# Minibinder designs against a Treponema DUF1659 protein

Our target is a DUF1659 domain-containing protein from Treponema.

Target sequence: MKNENHKYIIKIIPHGRLDLQGFYTGLVETEKGTIASTTQDAESPQVKVFDGLQAATEEYMYILANAVNITRNDVCFLKKD

Starting binder sequence: MTKEEAIQAVLNFKYSEEVIKLLYKLVFEKEGDKYAKYISKEEDIEIYKEHKGKGIVPASLWLVFQLLSQ

Computed backbone of the complex, before any changes:
């Protein structure tokens, strides 16, 4: 099977609320703990882009391990290219 | 349904509860409980039911797919 060589970005959909969705820009430390930061601009240079699905899934596991109030249901991927 | 057919269903965003169940069976056979905190069959099925036809594939299901594609 040929591995798909696509670029991915991570979308965060807090509590399944599509109206609150945002594009993942990284983890940030706050007074309330580590959170997944997002932007509404999918073309922002701050949006993290992952080369290949393995890189995206590794970041997903890192987010889930470190960010407060992020659950498995809050995260999906979009193909960038 | 074969593993290859199920993988293609996820890649095409045309998967079903049956596809999810098959992929979870296969990843458990391959990896055991190694990734248990990052994936849940029941949650992925619930997301499928809530969002049928909306083209949403949760990151957990993508992780299952990635593990089976190695």
């Amino acid at each position: 099977m040929k591995n798909e060589n696509h670029k991915y970005i991570i979308k965060i959909i807090p509590h399944g609320r599509l109206d609150l969705q945002g594009f993942y820009t990284g983890l940030v430390e706050t007074e309330k703990g580590t959170i997944a930061s997002t932007t509404q601009d999918a073309e922002s240079p701050q949006v993290k882009v992952f080369d290949g699905l393995q890189a995206a899934t590794e970041e997903y596991m890192y987010i889930l391990a470190n960010a407060v109030n992020i659950t498995r249901n809050d995260v999906c991927f979009l193909k960038k290219d | 349904m074969t593993k290859e057919e199920a993988i293609q269903a996820v890649l095409n965003f045309k998967y079903s509860e049956e596809v999810i169940k098959l992929l979870y069976k296969l990843v458990f056979e391959k990896e055991g409980d190694k990734y248990a905190k990052y994936i849940s069959k029941e949650e992925d099925i619930e997301i499928y039911k809530e969002h049928k036809g909306k083209g949403i594939v949760p990151a957990s299901l993508w992780l299952v797919f990635q593990l089976l594609s190695q």

Every structure and binding outcome here is a computed prediction, with no measured affinity behind it.

## W62M

We begin with W62M, in the binder's fifth helix, and predicted binding is improved. Tryptophan rests against target L53 and F77; methionine keeps both and adds Y8. Nearby, binder I56 meets target L78, and binder V57 pairs its backbone with target F77. A slimmer, flexible side chain may let this region settle closer. This design becomes the incumbent, the one we build on.

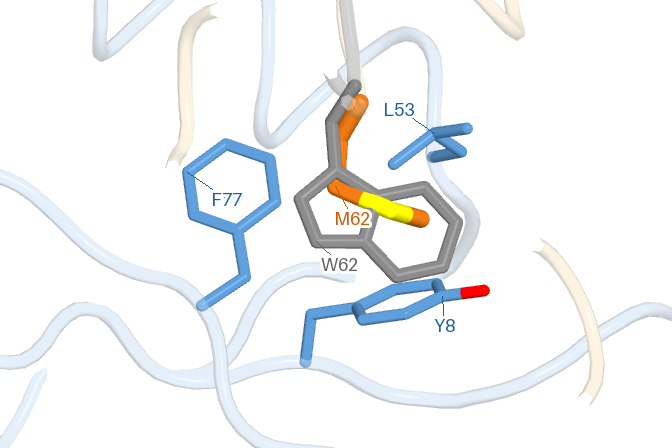
W62M beside target Y8, L53 and F77, with the old side chain gray, the new one orange and target residues blue. Throughout, dashed lines are the polar contacts of just the one model drawn; the description keeps to bonds found in a majority of the models.

## Y38L

Y38L, in helix 3, gives a poorer predicted binder. Leucine keeps the backbone hydrogen bond to target Y60 and the contact with M61, but loses L64. Binder L63 also leaves target M61, and binder Q66 trades target Q54 for T57, so the cost may lie beyond position 38. The incumbent stays.

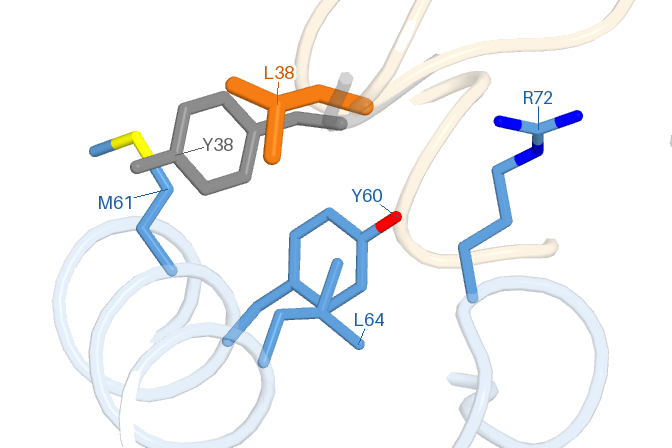
Y38L with target Y60, M61, L64 and R72.

## G55Q/L63Y

With G55Q in a loop and L63Y in helix 5, predicted binding is reduced. Position 55 only grazes target F77 and L78 either way. Leucine 63 nestles against target T57, Y60 and M61, whereas tyrosine merely brushes T57 and M61. That lost packing is the likelier cause, though we cannot separate the substitutions. Neither is kept.

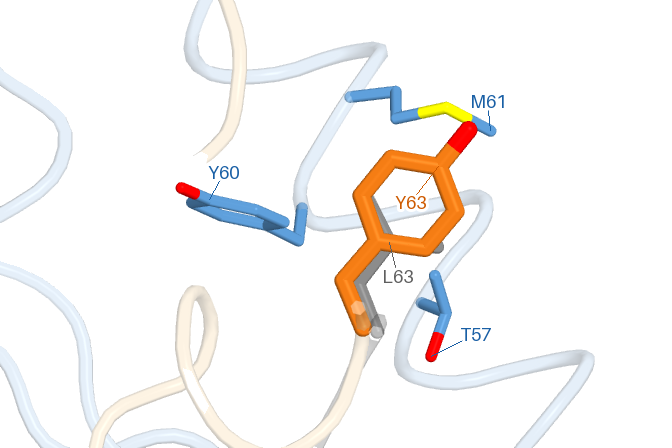
L63Y with target T57, Y60 and M61.

## I47F

I47F, in helix 4, is predicted to stabilize the complex. Isoleucine lies against the target's polar N73, while phenylalanine reaches I13 and C76 instead. Those nonpolar partners plausibly suit a hydrophobic side chain better. I47F joins W62M in the incumbent.

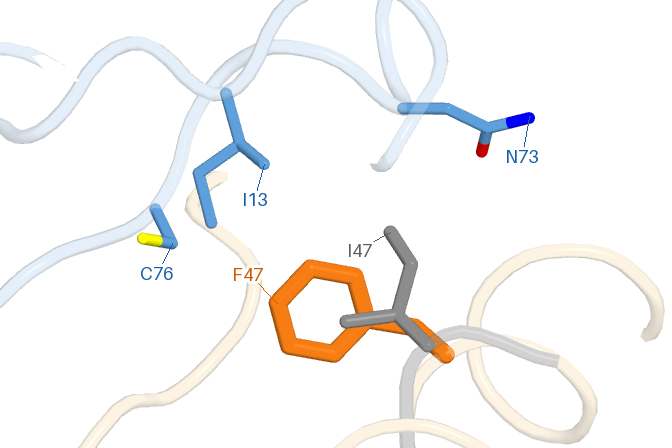
I47F with target I13, N73 and C76.

## N12Q/A59V

Pair N12Q in helix 1 with A59V in helix 5, and predicted binding is greatly reduced. The binder can no longer be placed reliably, so we have only the old contacts to go on. N12 hardly reaches target K79, but A59 tucks among target Y60, V75 and F77, its backbone hydrogen-bonded to that of V75. A branched valine may not fit there, although N12Q could contribute. We drop both.

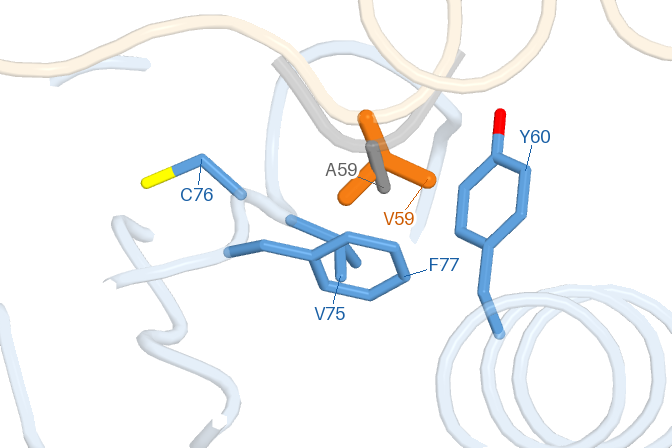
A59V with target Y60, V75, C76 and F77.

## K54I/Q66G

The design with K54I in a loop and Q66G in helix 5 is expected to be a weaker binder. Position 54 loses target L18, and glycine gives up glutamine's packing against target L53 and Q54, retaining only a faint touch on L53. Binder F47 also slips off target I13. Either substitution could be responsible, and the incumbent stands.

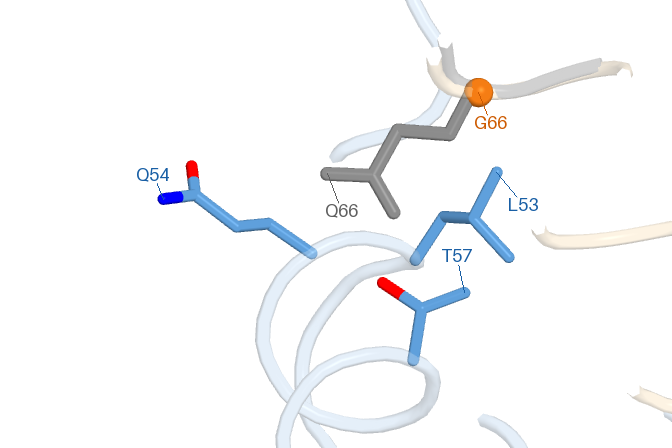
Q66G with target L53, Q54 and T57.

## I56M

I56M, in the loop before helix 5, leaves predicted binding essentially unchanged. Methionine keeps isoleucine's contacts with target C76 and L78 and extends to K11 and I13. Touching more of the target brings no clear benefit here, so we stay with isoleucine.

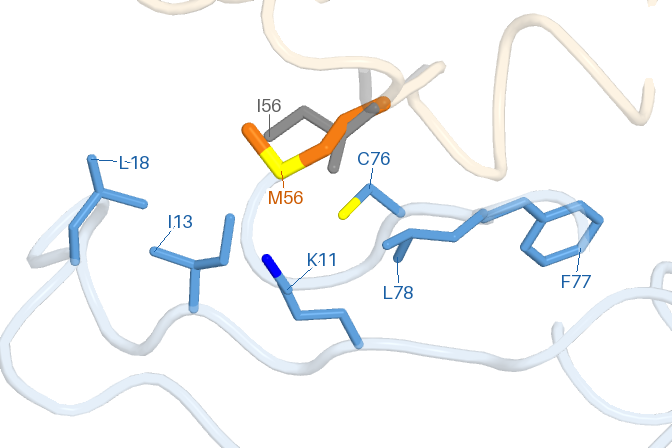
I56M with target K11, I13, C76 and L78.

## I56K/L63F

Now take I56K in that loop with L63F in helix 5. This is a much poorer predicted binder. Lysine still reaches target C76 and L78, but brings a positive charge close to target K11. Phenylalanine keeps target Y60 and M61 while losing T57. Charge repulsion and an ill-fitting ring may both play a part. Neither goes forward.

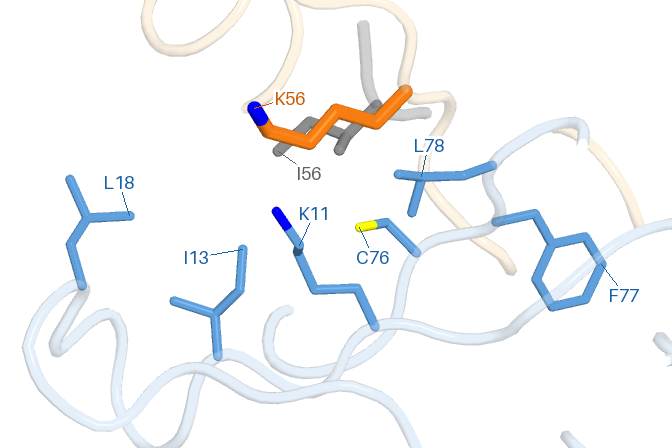
I56K with target K11, I13, C76 and L78.

## I56L/Q66N

With I56L in the loop and Q66N in helix 5, predicted binding is about the same. Leucine holds target C76 but loses L78. Asparagine stays against target L53 and hydrogen-bonds to Q54, which also gains a bond from binder Q70. Small losses and gains may cancel, and we keep the incumbent.

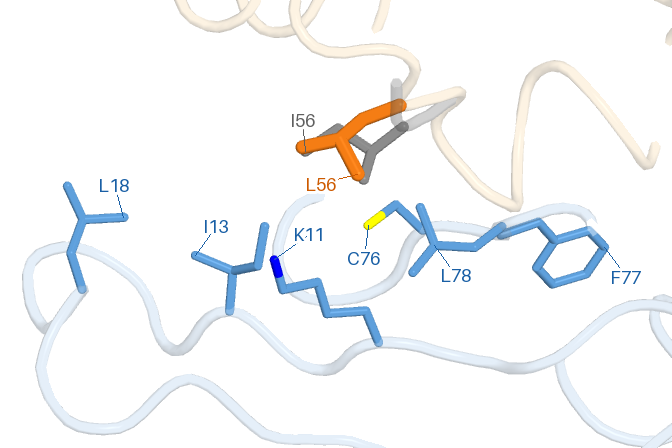
I56L with target C76, F77 and L78.

## A36S/I39T

A36S in helix 3 and I39T in the following loop make no appreciable difference to predicted binding. Both positions only skim target R72, before and after, which probably explains why small polar side chains are tolerated. We adopt neither.

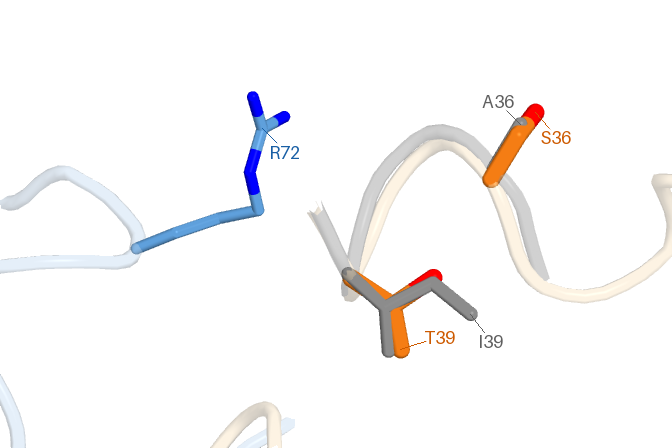
A36S/I39T with target R72.

## L63A

L63A, in helix 5, is predicted to destabilize the complex. Alanine still touches target Y60 but is too short for T57 and M61. New contacts elsewhere, including a hydrogen bond from binder H51 to the backbone of target G16, do not make up the difference. This lone substitution suggests that leucine's coverage of the target helix matters, and L63 stays.

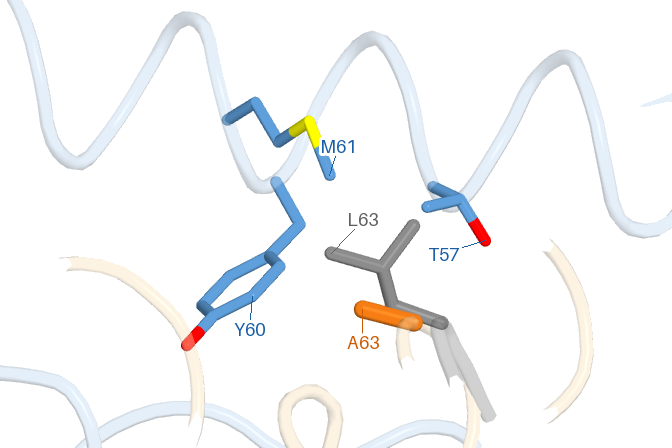
L63A with target T57, Y60 and M61.

## S40Y

The loop substitution S40Y reduces predicted binding. Serine sits at the fringe of target R72, and tyrosine finds no lasting partner. Binder K41 now presses against R72, putting positive charges together, while binder L11 loses its backbone hydrogen bond to target K79 and binder F13 leaves target Y8 and F77. The cost seems indirect. We retain serine.

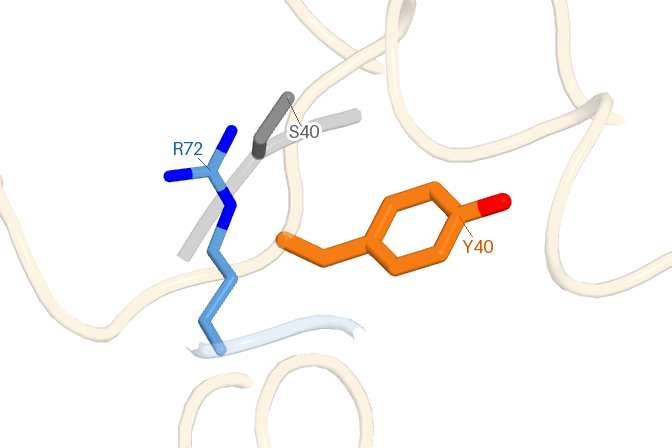
S40Y with target R72.

## N12M

With N12M in helix 1, we expect a weaker binder. Asparagine makes only glancing contact with target K79, whereas methionine lies against target E4. However, backbone hydrogen bonds from binder L11 to target K79 and from binder Y38 to target Y60 disappear, as does Y38's contact with target M61. New bonds to target R72 and N73 apparently fail to compensate, so N12 remains.

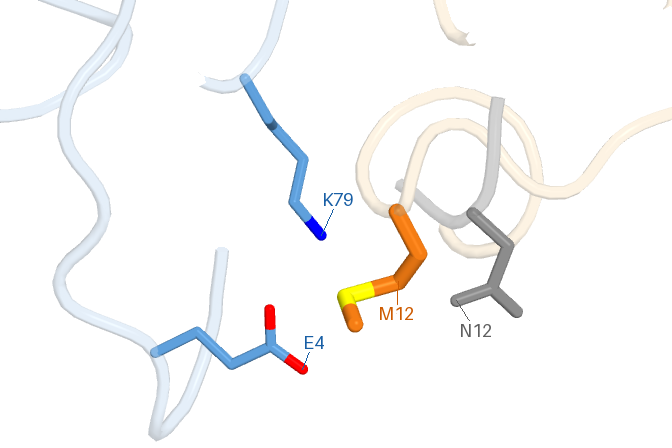
N12M with target E4 and K79.

## Y38E/F65I

Combine Y38E in helix 3 with F65I in helix 5, and we get a better predicted binder. Glutamate keeps the backbone hydrogen bond to target Y60 and the contact with L64, but loses M61. Isoleucine sits against target L53, as phenylalanine does. Among other shifts, binder S40 and E43 close in on target R72, and binder Q66 hydrogen-bonds to the backbone of target Q54. This design alone cannot assign the credit; both substitutions enter the incumbent.

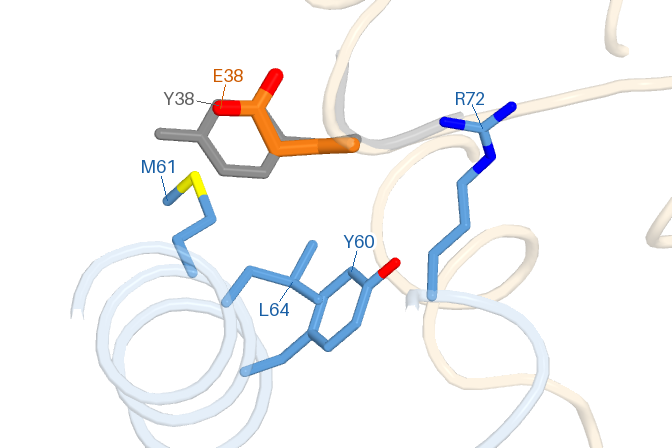
Y38E with target Y60, M61, L64 and R72.

## E38Y

E38Y puts tyrosine back in helix 3, and predicted binding is roughly unchanged. Contact with target M61 returns, while the Y60 bond and L64 contact persist. Since the design does about as well without glutamate, F65I probably accounts for the previous gain, though its own contact with target L53 does not tell us why. The incumbent keeps E38.

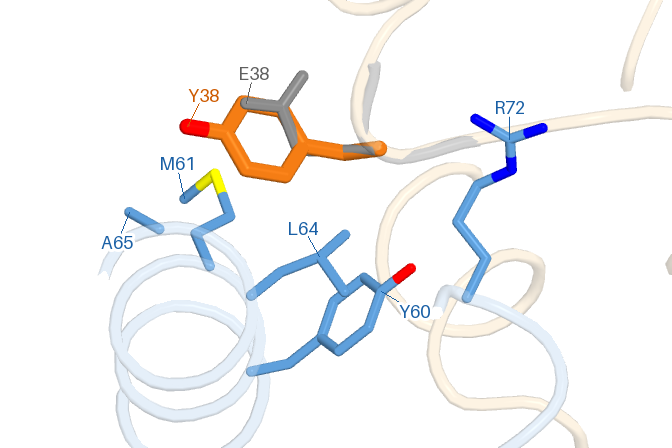
E38Y with target Y60, M61, L64, A65 and R72.

## I39D/Q66H

I39D in a loop, together with Q66H in helix 5, is predicted to destabilize the complex severely. Aspartate loses even isoleucine's marginal contact with target R72. Histidine abandons target L53, Q54 and T57 for M61, and the binder shifts position, losing backbone hydrogen bonds to target K79 and R72. Disruption at 66 is a plausible cause, but I39D may share the blame. We discard the pair.

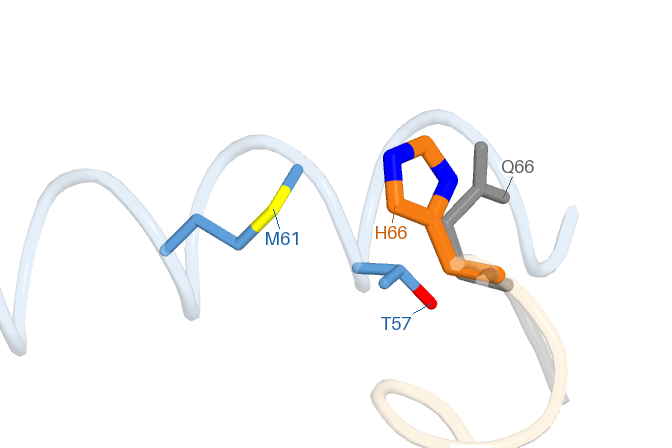
Q66H with target T57 and M61, the old binder overlaid on the new pose.

## I39T/Q66N

At the same positions, I39T/Q66N leaves predicted binding about level. Threonine remains at the edge of target R72. Asparagine stays against target L53 and Q54 and hydrogen-bonds to Q54 and T57, so the shorter amide seems able to do glutamine's job. The incumbent carries on.

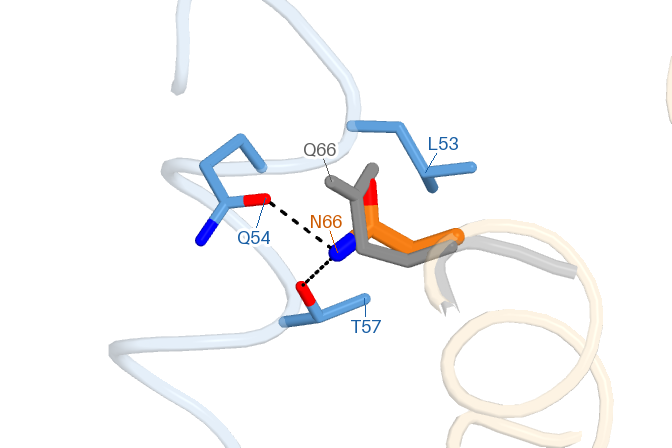
Q66N with target L53, Q54 and T57.

## M62F/Q66R

M62F/Q66R, both in helix 5, is expected to be a far weaker binder. Phenylalanine keeps methionine's partners, target Y8, L53 and F77. Arginine loses the bond to the backbone of target Q54, yet gains a hydrogen bond to T57 and a salt bridge with E58. These contacts do not explain so large a drop; extra bulk at either position is one possibility. Neither is kept.

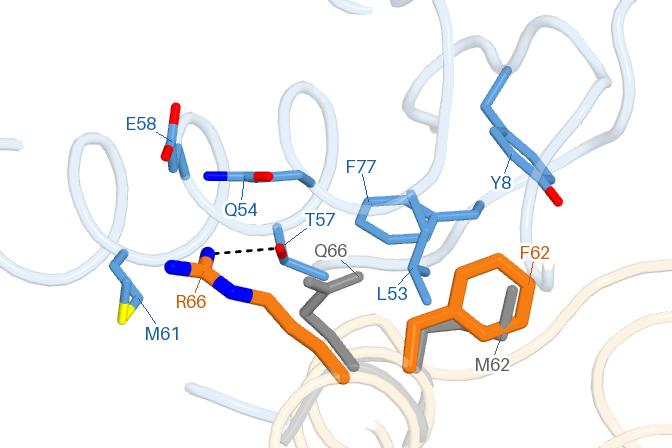
M62F/Q66R with target Y8, L53, Q54, T57, E58 and F77.

## K3E

K3E reverses a charge in helix 1, with predicted binding effectively unchanged. Neither side chain has a persistent target partner. Binder F13 regains target Y8 and F77 without evident benefit, and we keep lysine.

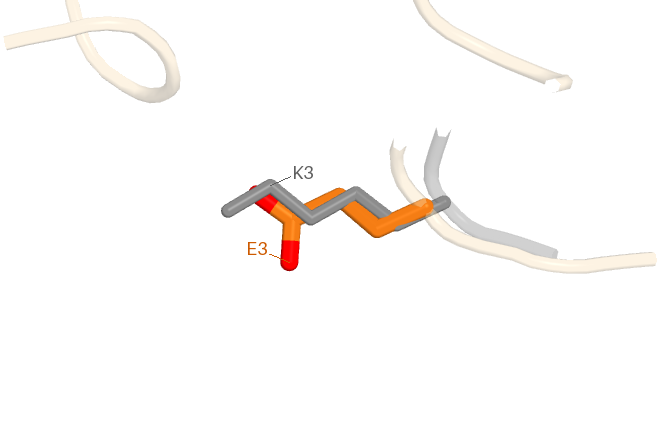
K3E, with no target residue near enough to draw.

## I47F/W62M/Y38E/F65I

The best design overall carries I47F/W62M/Y38E/F65I. It is a far better predicted binder than the start, and its interface is modelled with confidence.

Final binder sequence: MTKEEAIQAVLNFKYSEEVIKLLYKLVFEKEGDKYAKEISKEEDIEFYKEHKGKGIVPASLMLVIQLLSQ

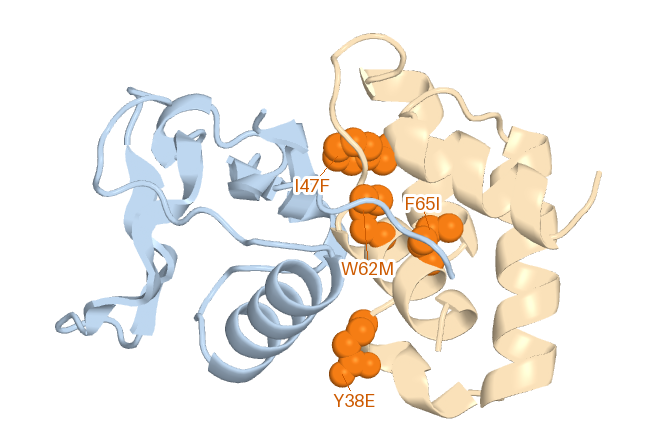
The final complex, with the target pale blue, the binder pale orange and side chains that differ from the start as orange spheres.

So what does this target want? The predictions favor a closely fitted hydrophobic core beside backbone hydrogen bonds, which run from binder V57 and A59 to target F77 and V75. On the binder, that means a small alanine at 59, a flexible methionine at 62 against target Y8, L53 and F77, and leucine at 63 across target T57, Y60 and M61. Phenylalanine suits 47, next to target C76, and isoleucine appears preferable at 65, on target L53. Position 56 accepts isoleucine, methionine or, apparently, leucine.

Around that core, they favor an amide, glutamine or asparagine, at binder position 66, facing target Q54 and T57. The best design also holds target R72 through a salt bridge from binder E43 and the backbone of binder K37, and target K79 through the backbone of binder L11. Position 38 takes glutamate or tyrosine, while leucine fares worse.

The predictions argue against alanine at 63, tyrosine at 40 and methionine at 12. With less certainty, because the substitutions come in pairs, they also argue against valine at 59, phenylalanine at 62, aromatic rings at 63, a positive charge at 56 near target K11, and glycine, histidine or arginine at 66.